How does a small protein grip a surface that is partly greasy and partly charged? The target here, a head-tail connector protein from an unclassified Xanthobacter, presents a helical face where small and hydrophobic residues lie among acids, an arginine and polar side chains. A binder must cover the nonpolar parts without leaving buried polar groups short of partners.

Target sequence: MWRFTSVAAPAIEPVSLSDARRQCNLLPDETEFDGQLGALILVARNHIEVTSGLYFGSRAVTVSSGVFSDLARLPVAPVTAVTSLSYTDAGGVEQEIPSRDYVLANHDQHGIEQSITPPPGERWPAAPSGARIILTVQAGFDPTPPDVQHAMLMWIDQAFRTREPTKVDGWTTLDSLLCNYRRGA

Starting binder, a 64-residue minibinder: SEMEKVKEELKKLYGEEEFEIFDKELRPYFEKYMKEQGGDSDEEIERLVFEMLKIALAAMKASQ

All structures and binding effects described here are computed, and none has been measured.

At the start, the binder's second helix lies along target G35, G38, A39 and L42. Its third helix reaches target V43, H47, W155 and W171, while binder Y14 rests on target N46 and V50. Mutations are always in the binder, and each trial is compared with the baseline, the best design so far.

The first trial, Q37K in helix 2, comes out far ahead in the prediction. The glutamine only grazes target E32, and the lysine grazes T31 and E32. A positive charge may suit this acidic neighborhood, but no salt bridge appears, and the contacts do not explain so large a gain. K37 enters the baseline.

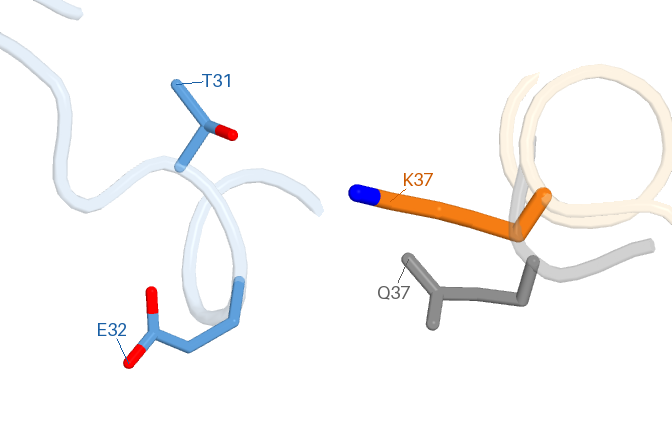
Q37K near target T31 and E32, with the old binder laid onto the new pose; old side chains are gray, new ones orange and target residues blue. Only one of the repeated predictions is pictured each time, with dashes for its possible hydrogen bonds; only those that persist from model to model count as bonds in the text.

Trial 2, E18R/E25Q/A58P, ranks far lower. In the baseline, E18 lies against target V50, E25 bonds to target R45 and N46, and A58 sits near target P165 and T166. The variant has no reliable pose, so its contacts cannot be read. Proline lacks the backbone NH that a helix needs, which makes P58 a suspect.

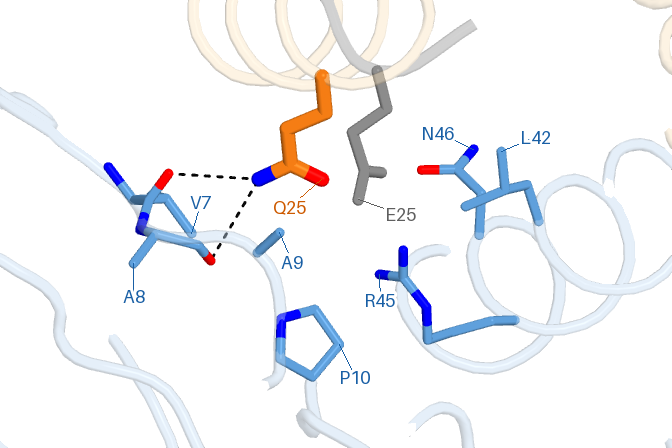
E25Q with nearby target residues, including L42, R45 and N46.

K37R/A59L/M60Y, the third trial, is far inferior by the score. It keeps the charge at 37 but enlarges two neighbors in helix 3: A59, near the target tryptophans, and M60, against target H47 and T51. Crowding is possible, though no dependable pose emerges to show it.

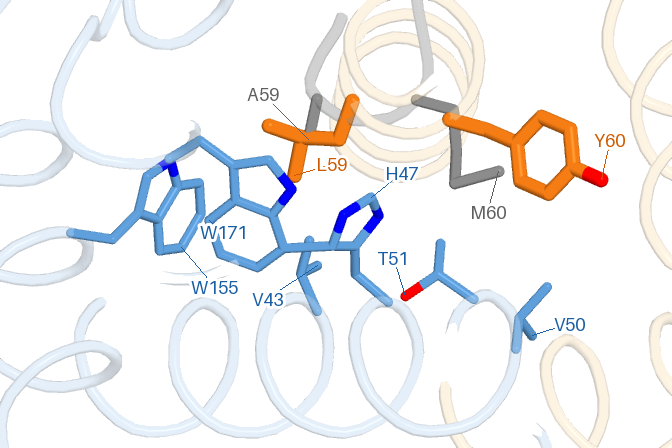
A59L and M60Y among target H47, T51, W155 and W171.

With Y14F/E17D/M60Q, trial 4 falls far behind in the prediction. It removes a hydroxyl from the ring on target V50, shortens the acid on target F4, and makes position 60 more polar. The model cannot place this binder confidently, and the cause stays unresolved.

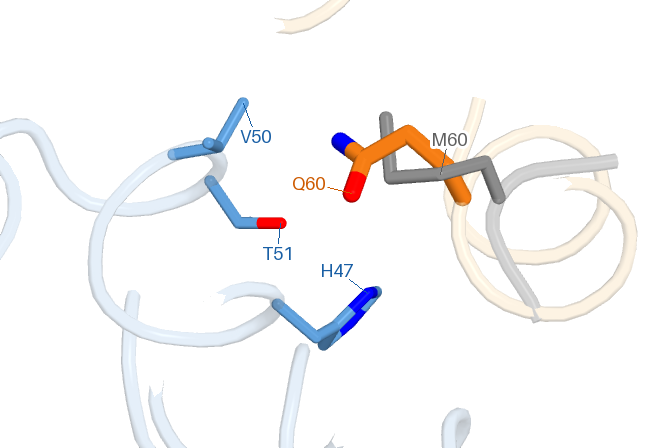
M60Q beside target H47, V50 and T51.

Trial 5 introduces Y29F/Y33M/M52H and ranks much lower. Binder Y29 and Y33 hydrogen-bond to the backbone of target D34 and E32, respectively. Their replacements lose both bonds and cover less surface, while H52 keeps target A39 and V43 but loses L40. The missing backbone bonds plausibly matter, as might a polar ring on a greasy patch.

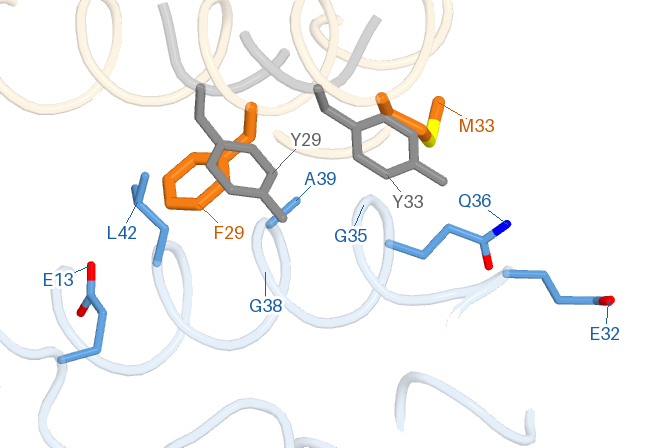
Y29F and Y33M near target E32, G35, G38, A39 and L42.

By the score, trial 6, L26E/Y29T/M52I, is greatly inferior. It puts an acid near hydrophobic target A39 and L42, removes the ring at 29, and replaces flexible M52 with a branched side chain. Any of these could hurt, and the pose is too uncertain to separate them.

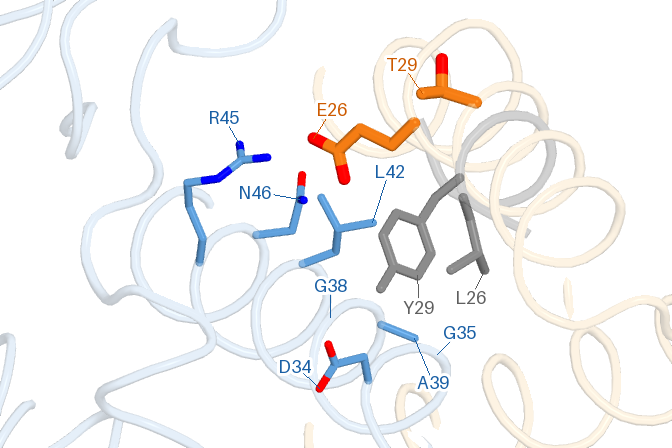
Y29T and L26E laid onto the earlier pose, near target D34, G35, A39 and L42.

In trial 7, E17L/F22I/L26V comes out a long way behind in the prediction. Baseline F22 covers target V43 and N46, with E17 on target F4 and L26 just reaching A39 and L42. All three replacements are hydrophobic, yet no convincing pose results, so greasiness alone seems insufficient.

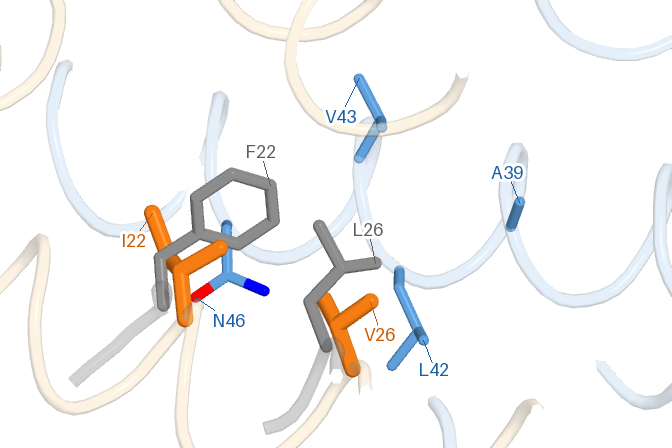
F22I and L26V facing target A39, L42, V43 and N46.

Y14L/F22Y/F30W ranks far below the baseline in trial 8. It takes away the ring on target V50, adds a hydroxyl near target V43, and enlarges the ring on target A39. With no trustworthy pose, poor fit is only a guess.

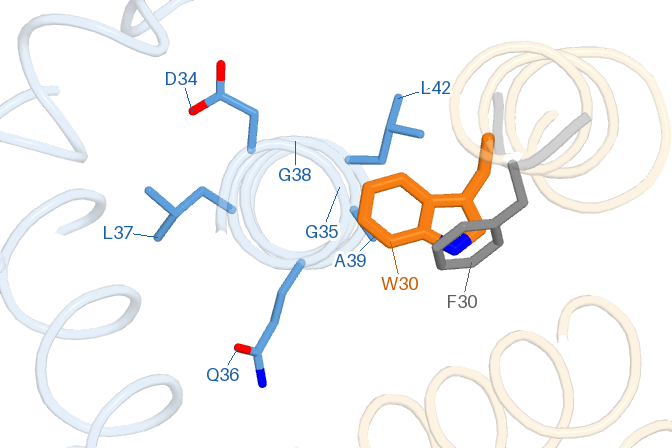
F30W laid onto the earlier pose, near target G35, G38 and A39.

Trial 9, E18P/Y29R/A59L, is also heavily inferior by the score and yields no settled pose. Proline may disturb helix 2, and arginine may cover target G35 and G38 less well than the flat Y29 ring. The share due to L59 is unknown.

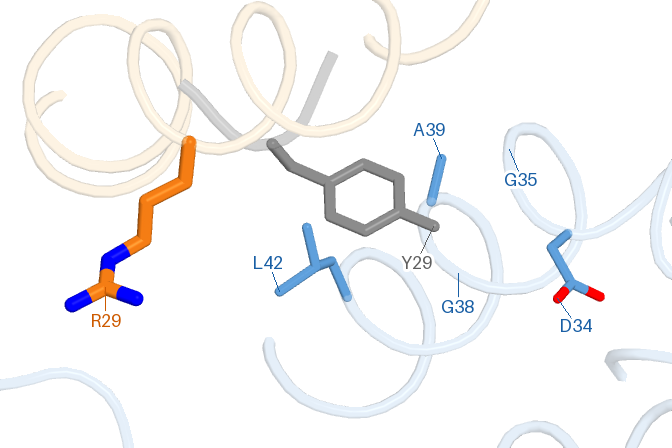
Y29R laid onto the earlier pose, beside target D34, G35, G38, A39 and L42.

For trial 10, E17Q/E18R/A59L ranks higher. Where E18 only packs on target V50, R18 adds a salt bridge to E49 and a hydrogen bond to N46, despite approaching positive R45. L59 packs against target H47 and W155, which alanine scarcely reaches. Q17 just brushes the target strand from F4 to V7. Better charge pairing and fuller packing may both contribute, and all three mutations are carried forward. R18 and L59 appeared earlier in losing combinations, a reminder that a group's result does not judge each member.

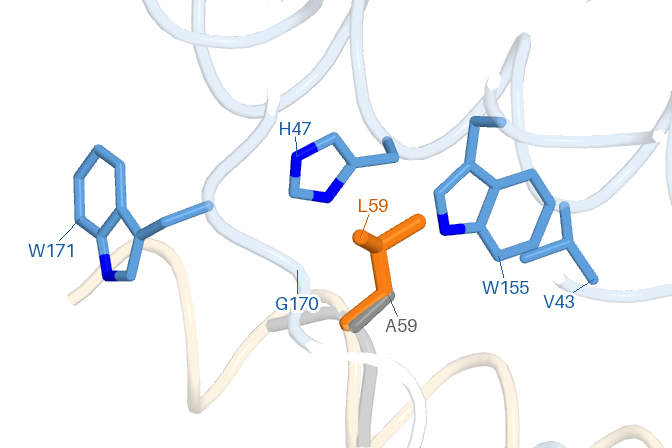
A59L beside target H47, W155 and W171.

The eleventh trial, E25Q/P28D/Y29H, comes out ahead in the prediction. Q25 trades a salt bridge with target R45 for a hydrogen bond and removes a like-charge approach to target E13. Y29, which lost its backbone bond in the previous step, gives way to a histidine that bonds to the backbone of target D34 and G35. Glycine leaves backbone exposed, which may suit a compact polar ring. Position 28 makes no steady contact before or after, though removing proline could help the helix. Credit cannot be divided, and all three join the baseline.

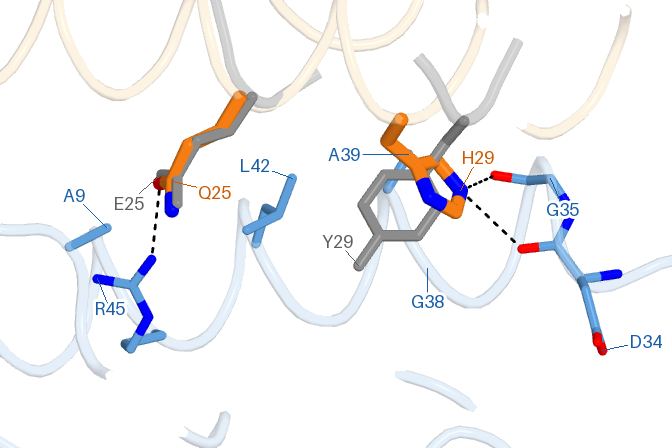
Y29H and E25Q near target D34, G35, L42 and R45.

L26Y alone, in trial 12, is far inferior by the score. Leucine packs on target A39 and L42, whereas tyrosine contacts L42 and V43. Binder R18 also loses its bond to target N46, and H29 its bond to target D34. The larger ring probably fits badly enough to disturb contacts along the helix.

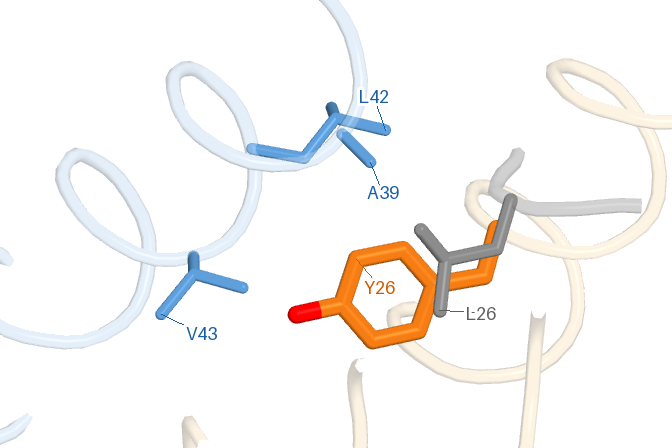
L26Y against target A39, L42 and V43.

Trial 13, A56L, ranks lower. Both side chains touch only target V43, so the added bulk finds no new partner, while binder R18 loses its links to target N46 and E49. The likely reading is that alanine lets helix 3 sit close.

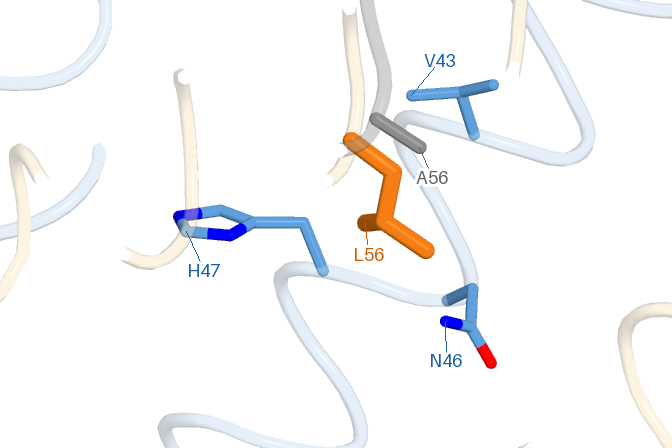
A56L beside target V43, N46 and H47.

Y14W/R18K/M60A leaves trial 14 about level in the prediction. W14 covers target N46 and V50 as tyrosine does. K18 lacks arginine's salt bridge and hydrogen bond, and A60 keeps only a faint touch on target H47. Either those contacts are dispensable or the tryptophan compensates. The baseline stands.

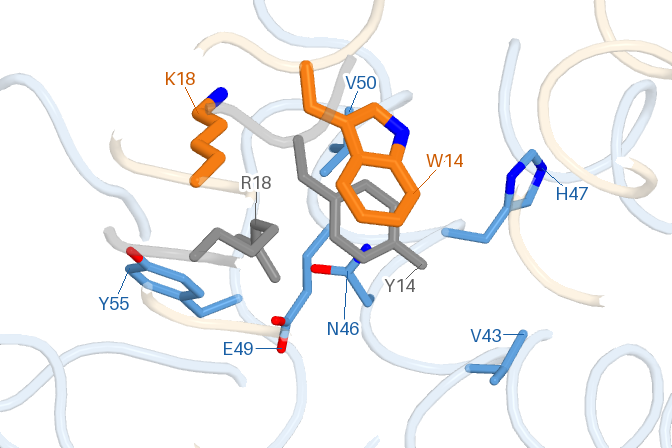
Y14W and R18K near target N46, E49 and V50.

In trial 15, F22N/L26A/L59R ranks about the same as the baseline. N22 exchanges packing on target L42, V43 and N46 for a hydrogen bond to N46, and A26 hardly reaches L42. R59 still lies against target H47 and W155, adding a hydrogen bond to T172 and a salt bridge to D175. New polar bonds may offset the lost packing, but the mutations are not kept.

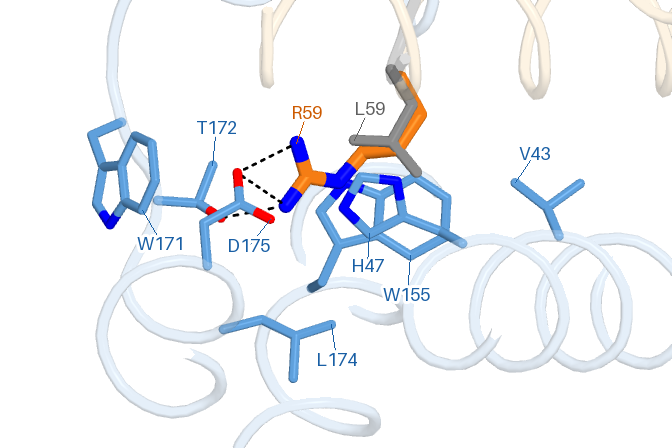
L59R among target H47, W155, T172 and D175.

The score finds little difference for trial 16, L26V/F30N/S63V. V26 retains only a light touch on target L42, N30 gives up the ring's contacts with target G35 and A39, and V63 loses serine's hydrogen bonds to target H47 and D175. Binder Y14 and Q17 gain hydrogen bonds elsewhere, perhaps compensating. The baseline is unchanged.

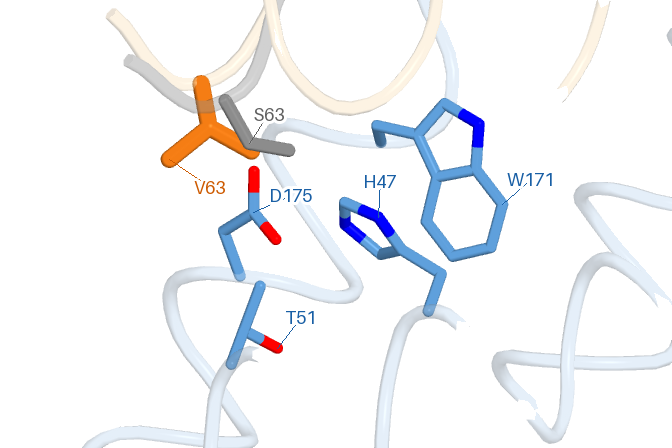
S63V near target H47 and D175.

Trial 17 combines Q17K/Y33L/A56Y and comes out far behind in the prediction. K17 remains marginal, near target F4 and T5. L33 keeps target G35 but loses D34 and the backbone bond to E32. Y56 extends from target V43 to N46 and H47, and the pose shifts. Crowding at 56 would agree with trial 13, though the lost tyrosine at 33 may also count.

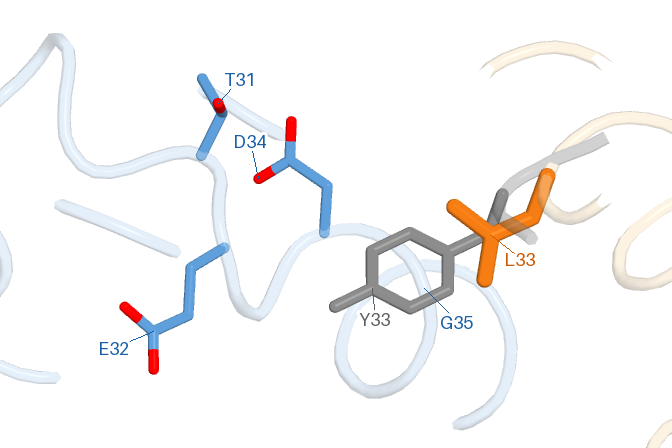
Y33L near target T31, E32, D34 and G35.

K12R, in trial 18, ranks essentially level. Neither side chain makes steady contact with the target, so little change is reasonable for this conservative swap in helix 1. It is not adopted.

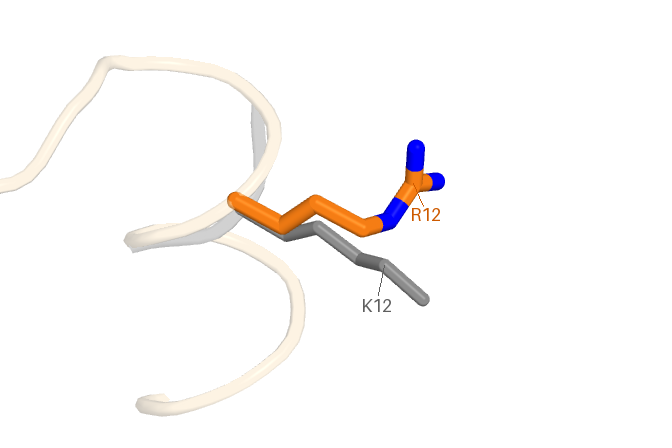
K12R, with no target residue close enough to be drawn.

The best design is the one from trial 11, carrying E17Q/E18R/E25Q/P28D/Y29H/Q37K/A59L. It ranks far higher than the start, and its predicted interface is confident.

Final binder: SEMEKVKEELKKLYGEQRFEIFDKQLRDHFEKYMKEKGGDSDEEIERLVFEMLKIALALMKASQ

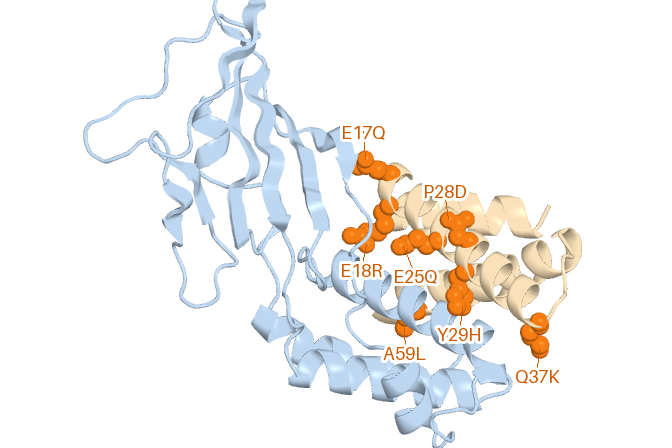
The final complex, with the target pale blue, the binder pale orange and the side chains that differ from the start as orange spheres.

For this target, the predictions favor a close-fitting hydrophobic center bordered by polar partners. Binder F22, L26, M52 and A56 cover target A39, L42 and V43. Position 56 should stay small, and 26 tolerates smaller nonpolar residues in some combinations. Rings that can hydrogen-bond, H29 and Y33, suit the exposed backbone from target E32 to G35, with lysine favored nearby at 37.

Further along, the predictions support an aromatic at 14 over target V50, glutamine at 25 beside target R45, and arginine at 18 beside target E49, although that salt bridge does not appear essential. Position 59 accepts leucine or arginine against target H47 and W155. The clearest thing to avoid is extra bulk at 26 or 56. Evidence from combined mutations also cautions against new helical prolines and against removing the hydrogen-bonding rings at 29 and 33.